# Shaping a minibinder interface on a Nocardia DUF6980 protein

On the DUF6980 domain-containing protein from Nocardia, the binder covered an exposed strand edge, a neighbouring hydrophobic patch and a loop bearing proline, tryptophan and cysteines. Every structure and binding outcome described here came from computation, not measurement.

Target sequence: MSSESVRHSCEGMDAWTADDSIPIGYNPKFGEFYVEVPDSDSYVALNYCPWCGAELPPSLRDQWFDRIFDLGLDGPEDPGVPDEMKSDAWWTKGE

Starting 83-residue minibinder: QRFTVPGKSPFNIRFTLIDPKNRTTFIVEMHKGGETATMDIPDGVSRRALRDAIRAYRYLAKVFPQYRKIFELFIRIVERLLQ

Co-folded model of the target and the binder:
Amino acid sequence: MSSESVRHSCEGMDAWTADDSIPIGYNPKFGEFYVEVPDSDSYVALNYCPWCGAELPPSLRDQWFDRIFDLGLDGPEDPGVPDEMKSDAWWTKGE
Amino acid sequence: QRFTVPGKSPFNIRFTLIDPKNRTTFIVEMHKGGETATMDIPDGVSRRALRDAIRAYRYLAKVFPQYRKIFELFIRIVERLLQ
């Protein structure tokens, strides 16, 4: 079975992610597809597939930061961030 | 602040430019069947964030040439904000 079962797949997205000239990735921590911007600290999150219009899984960025705040932590670099919040583990446990 | 320019899209589209260090977001949206695109810029945005947005929009125009004109218009708006 495919290890990419939670990823959006369509003819356009598959073609462009296979193209080395297009830096499209998936951030499992937030469950979001993104475009890397060269020479920038910023990135572009995709909420809809730009090729087929399918709604992508919603980013969990806000929920992630809400939980960090509830734990009293300063941000993503805080040494107190639980290990499961550094990957998709905190939201893929099916719960 | 929301800015609107002419632009068509066959899909609902949202590009969210995220600066994880400063937690700022710029949002570009187009609506299926609509004739406009919008850009949301956060209040109190830094000049660095504005420059990063221009860089990102130039790259997005390259990656998605079907939206090139829309991103070129948004670049002009951001350039005015830097003046």

The binder's second strand paired with the target, with Arg14, Thr16 and Ile18 making backbone hydrogen bonds to target Asn47, Ala45 and Tyr43. Its first helix lay across target Pro23, Val35, Val37 and Val44.

1. Ile13Gln with Tyr59Ile increased predicted affinity over the start. Gln13 stayed against target Pro50, and its amide added a hydrogen bond to the backbone of Cys49, which an isoleucine side chain cannot make. On the helix, the smaller Ile59 still met target Pro23 and Pro38, though not Val35. This mutant became the current lead.

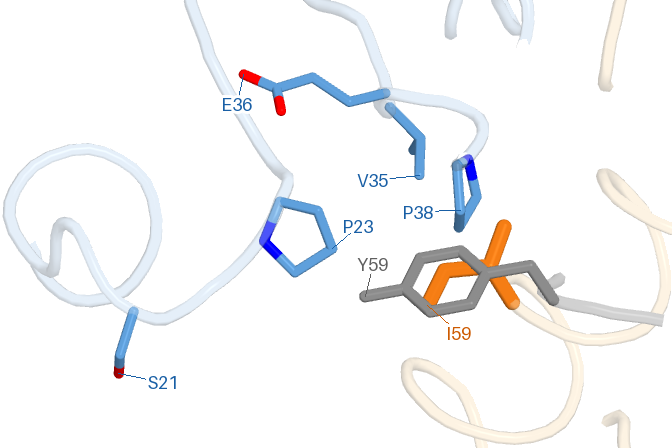
Tyr59Ile near target Pro23, Val35 and Pro38, with the old side chain gray, the new one orange and target residues blue. Only one of the repeated predictions is pictured each time, with dashes for its possible hydrogen bonds; some don't hold up in repeat predictions, and the text doesn't count them.

2. Adding Thr25Ile and Val63Leu increased predicted affinity again. Ile25, on the third strand, only grazed target Ser42. Leu63, on the helix, kept valine's contacts with target Trp16, Pro23 and Ile24 and also reached Val35, perhaps filling that hydrophobic patch better. Binder Asn22 gained a hydrogen bond to target Asp62. Both mutations were carried into the current lead.

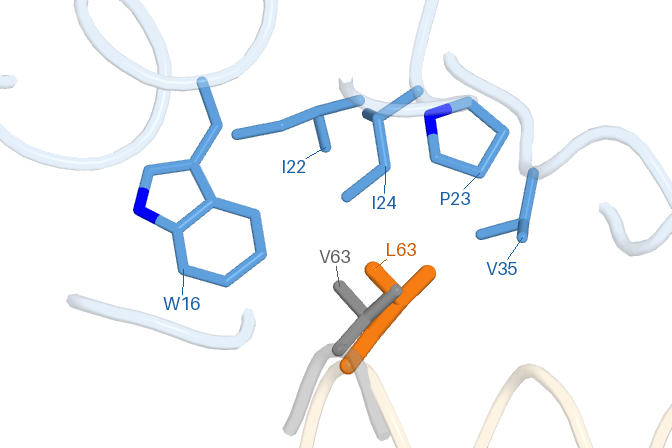
Val63Leu among target Trp16, Pro23, Ile24 and Val35.

3. With Leu17Ser and Asn22Ser, predicted affinity decreased. Strand residue Leu17 had rested against target Ser42 and Tyr43, while loop residue Asn22 had met Arg61 and Phe65 and bonded to Asp62. The serines, apparently too short, made only faint contact, and neither was kept.

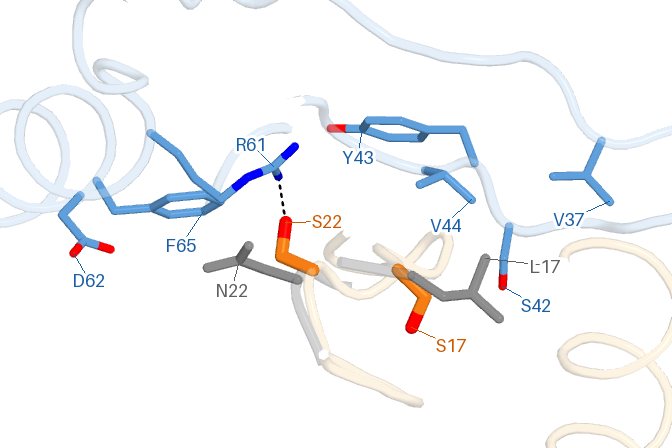
Leu17Ser and Asn22Ser with target Ser42, Tyr43, Arg61, Asp62 and Phe65.

4. The loop mutations Asp19Ser and Asn22Arg decreased predicted affinity. Position 19 remained marginal at target Ser42, while Arg22 retained target Arg61 and Phe65 and formed a salt bridge with Asp62. These contacts did not explain the decrease. The current lead stood.

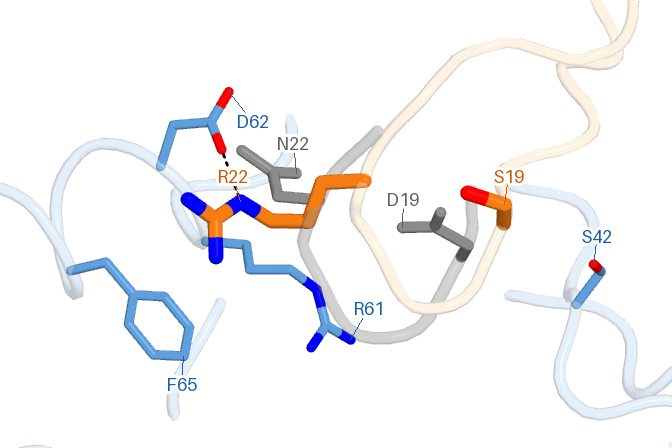
Asp19Ser and Asn22Arg with target Ser42, Arg61, Asp62 and Phe65.

5. Leu17Trp plus Ile59Met brought a large decrease in predicted affinity. Trp17 reached target Val37 and Val44 and hydrogen-bonded to Ser42, and Met59 extended to Glu36. However, binder Leu60 lost target Val44, and Gln13 its bond to target Cys49, suggesting that added bulk displaced existing contacts. The mutant was dropped.

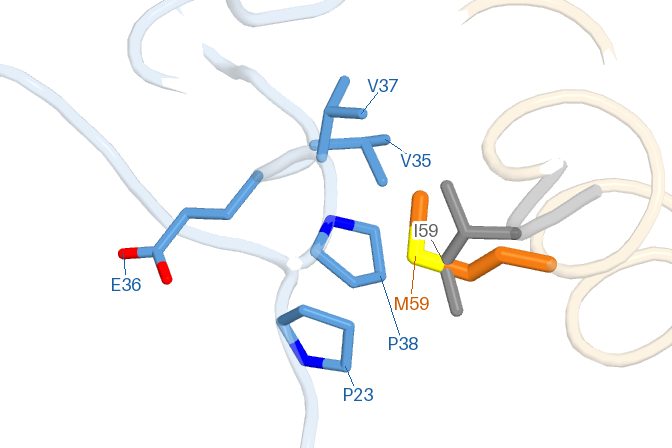
Ile59Met beside target Pro23, Val35, Glu36 and Pro38.

6. When Gln13Trp accompanied Ile59Phe, predicted affinity decreased sharply, and neither was retained. Trp13 gave up the bond to target Cys49 and merely brushed Tyr48. Phe59 kept isoleucine's partners, but binder Leu63 lost target Pro23 and Ile24, possibly because the ring shifted the helix.

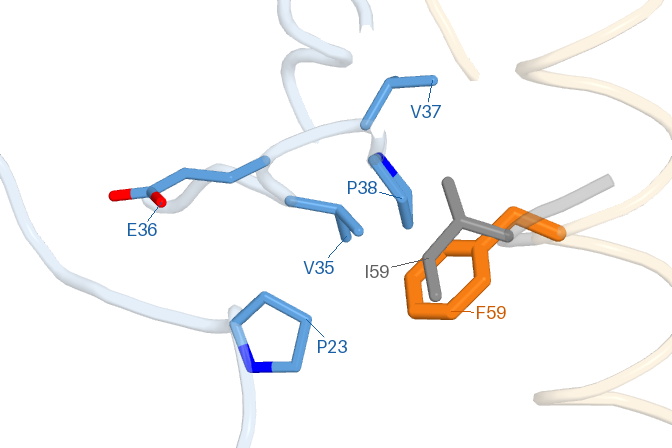
Ile59Phe beside target Pro23, Val35 and Pro38.

7. Thr16Ser with Ile59Tyr decreased predicted affinity, leaving the current lead in place. Ser16 preserved the backbone bond to target Ala45 but lacked threonine's strand-favoring branch. Tyr59 touched target Pro23 and Pro38 without Val35, which Ile59 reached in the current lead. Either change could have contributed.

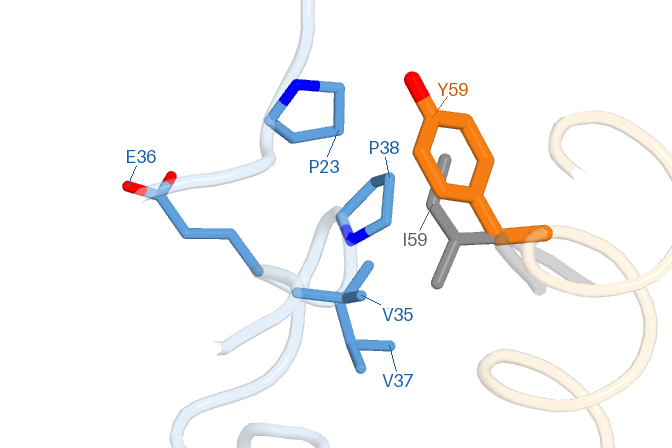
Ile59Tyr beside target Pro23, Val35 and Pro38.

8. Pairing Thr16Phe with Ile59Tyr decreased predicted affinity greatly. Phe16 kept the backbone pairing and leaned on target Asn47, and Tyr59 matched isoleucine's contacts. Yet binder Gln13 and Asn22 lost their hydrogen bonds, so accommodating the rings may have disturbed both ends of the strand. The mutant was discarded.

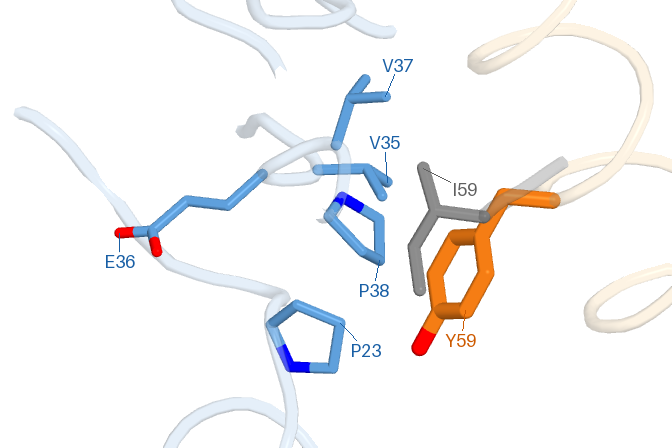
Ile59Tyr with target Pro23 and Val35 through Pro38.

9. For Thr16Met with Ile18Trp, the decrease in predicted affinity was large, and both were dropped. The backbone bonds survived, and Trp18 met target Tyr43 and Arg61 as isoleucine had. Binder Asn22, however, lost target Arg61 and Asp62, consistent with crowding by the larger side chains.

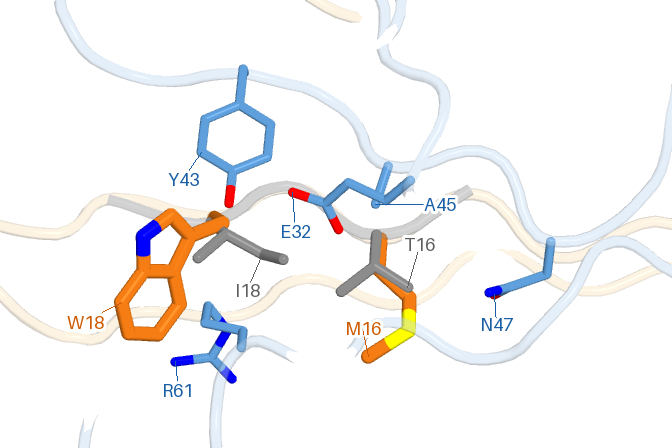
Thr16Met and Ile18Trp with target Tyr43, Ala45, Asn47 and Arg61.

10. Ile18Gln and Gln66Met together decreased predicted affinity. Gln18 kept the same partners, but a polar amide may suit the ring of target Tyr43 less well than a hydrocarbon does. Loop position 66 scarcely reached target Pro50 in either form, and binder Gln13 lost its hydrogen bond. Neither mutation advanced.

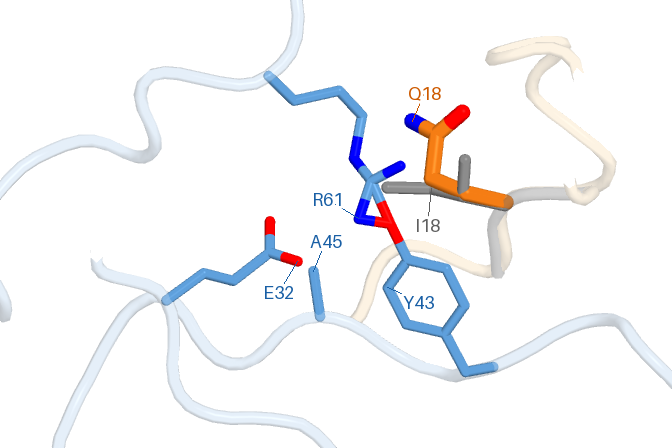
Ile18Gln near target Glu32, Tyr43, Ala45 and Arg61.

11. The mutant carrying Asn12Ser and Phe64Tyr, both in loops, showed decreased predicted affinity and was set aside. Ser12 still met target Tyr48, but Tyr64 held Pro50 without Trp51, and binder Phe11 lost both of those target residues. The added hydroxyl may have unsettled this nonpolar cluster.

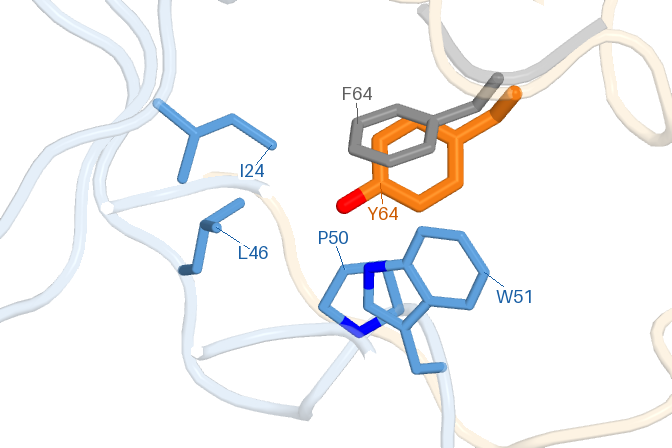
Phe64Tyr near target Ile24, Leu46, Pro50 and Trp51.

12. After Phe11His and Asn22Gly, predicted affinity decreased. Phe11 had spanned target Pro50 through Gly53, whereas His11 covered Cys52 and Gly53 and hydrogen-bonded to the backbone of Trp51. Lacking a side chain, Gly22 lost target Asp62 and Phe65 and hardly reached Arg61. The current lead remained.

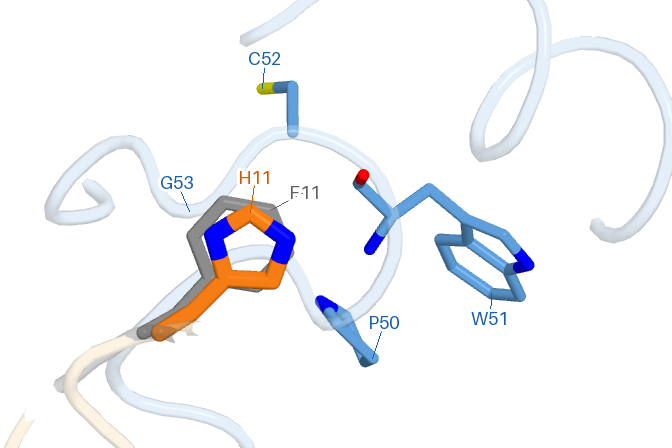
Phe11His against target Pro50, Trp51, Cys52 and Gly53.

13. The helix mutations Arg55Asn and Ala56Lys decreased predicted affinity steeply. Asn55 lost arginine's contact with target Asp39. Ala56 had met only target Val37, but lysine also stretched to Ser42, Tyr43 and Val44, apparently pushing binder Leu17 off the first two. Both mutations were rejected.

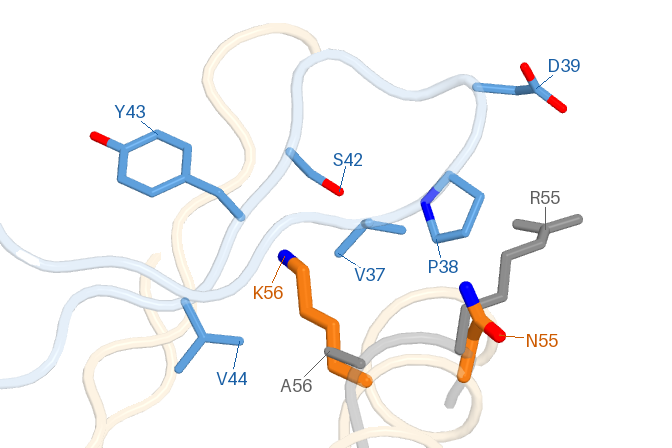
Arg55Asn and Ala56Lys with target Val37, Asp39, Ser42, Tyr43 and Val44.

14. Combining Asp19Ser with Asn22Asp decreased predicted affinity. Ser19 gained a hydrogen bond to target Ser42, but Asp22 made no lasting contact, plausibly because target Asp62, formerly asparagine's partner, repelled its negative charge. The mutant was not adopted.

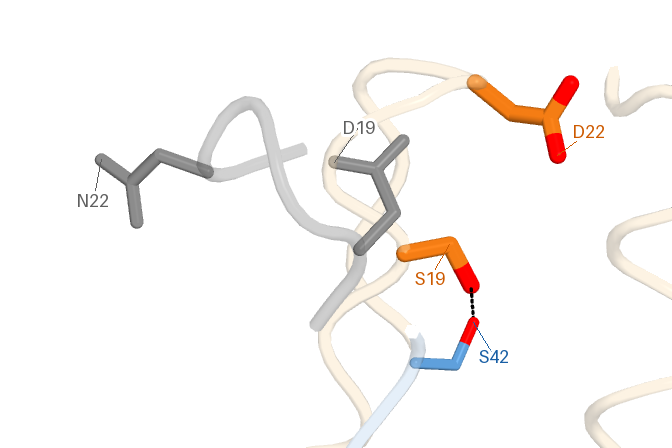
Asp19Ser and Asn22Asp with target Ser42, the old binder superimposed on the new pose.

15. Phe11His with Ile18Leu left predicted affinity about the same. Leu18 reproduced isoleucine's contacts with target Tyr43 and Arg61, while His11 kept only Cys52 and Gly53. This apparent tolerance of histidine pointed to Asn22Gly as the likelier cost in mutant 12. The current lead was retained.

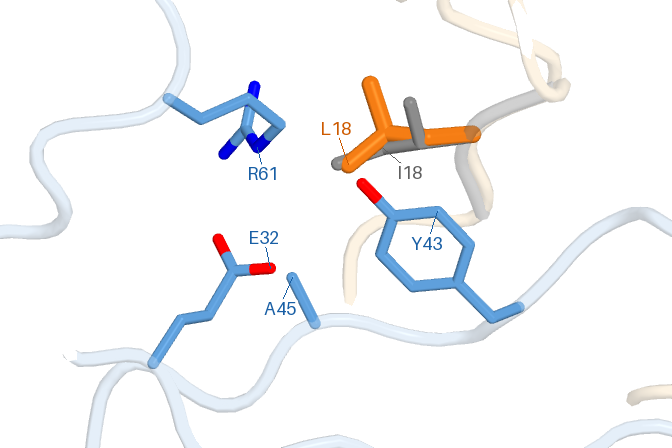
Ile18Leu near target Glu32, Tyr43, Ala45 and Arg61.

16. Thr16Ser and Ile18Lys produced a decrease in predicted affinity and were not kept. The backbone pairing held, but Lys18 no longer lay against target Tyr43, and it brought a positive charge near Arg61, probably an unfavorable neighbour.

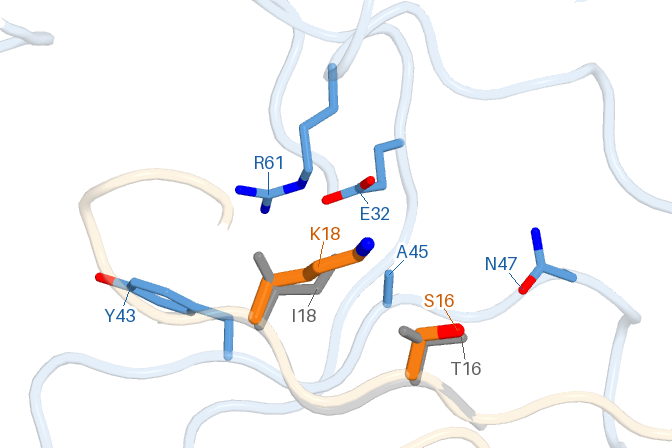
Thr16Ser and Ile18Lys with target Tyr43, Ala45, Asn47 and Arg61.

Mutant 2 was the best overall. It carried Ile13Gln, Thr25Ile, Tyr59Ile and Val63Leu, and its predicted affinity was far above that of the start, with a confidently modelled interface.

Final sequence: QRFTVPGKSPFNQRFTLIDPKNRTIFIVEMHKGGETATMDIPDGVSRRALRDAIRAYRILAKLFPQYRKIFELFIRIVERLLQ

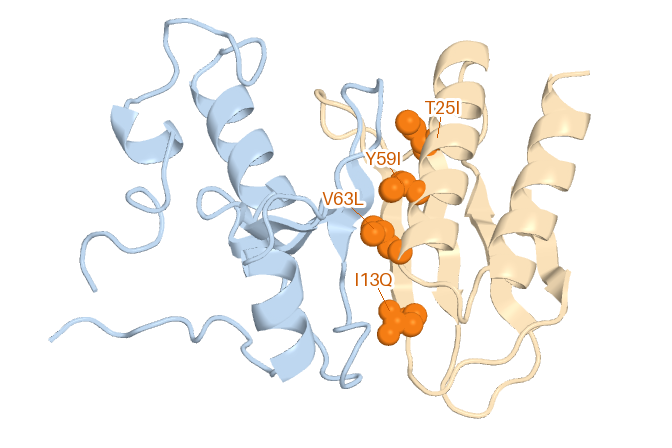
The final complex, with the target pale blue, the binder pale orange and side chains that differ from the start as orange spheres.

The predictions favored a binder strand paired through positions 14, 16 and 18, with compact side chains: threonine at 16, leucine at 17, and isoleucine or leucine at 18. They favored neutral amides at either end, Gln13 for the backbone of target Cys49 and Asn22 for target Asp62. On the helix, they favored small Ala56 against target Val37, Arg55 beside Asp39, and aliphatic Ile59 and Leu63 over the patch around target Pro23 and Val35. Binder Phe64 and Phe11 covered the target's Trp51 loop, with histidine apparently tolerated at 11.

Because mutations came in pairs, these individual preferences were inferences. On that basis, the choices to avoid were aromatic rings at 13 or 59, bulky replacements at 16 to 18 or 56, polar residues at 17 or 18, tyrosine at 64, and shorter or charged residues at 22. Extra contacts from a larger side chain did not increase predicted affinity when they came at the expense of the surrounding packing.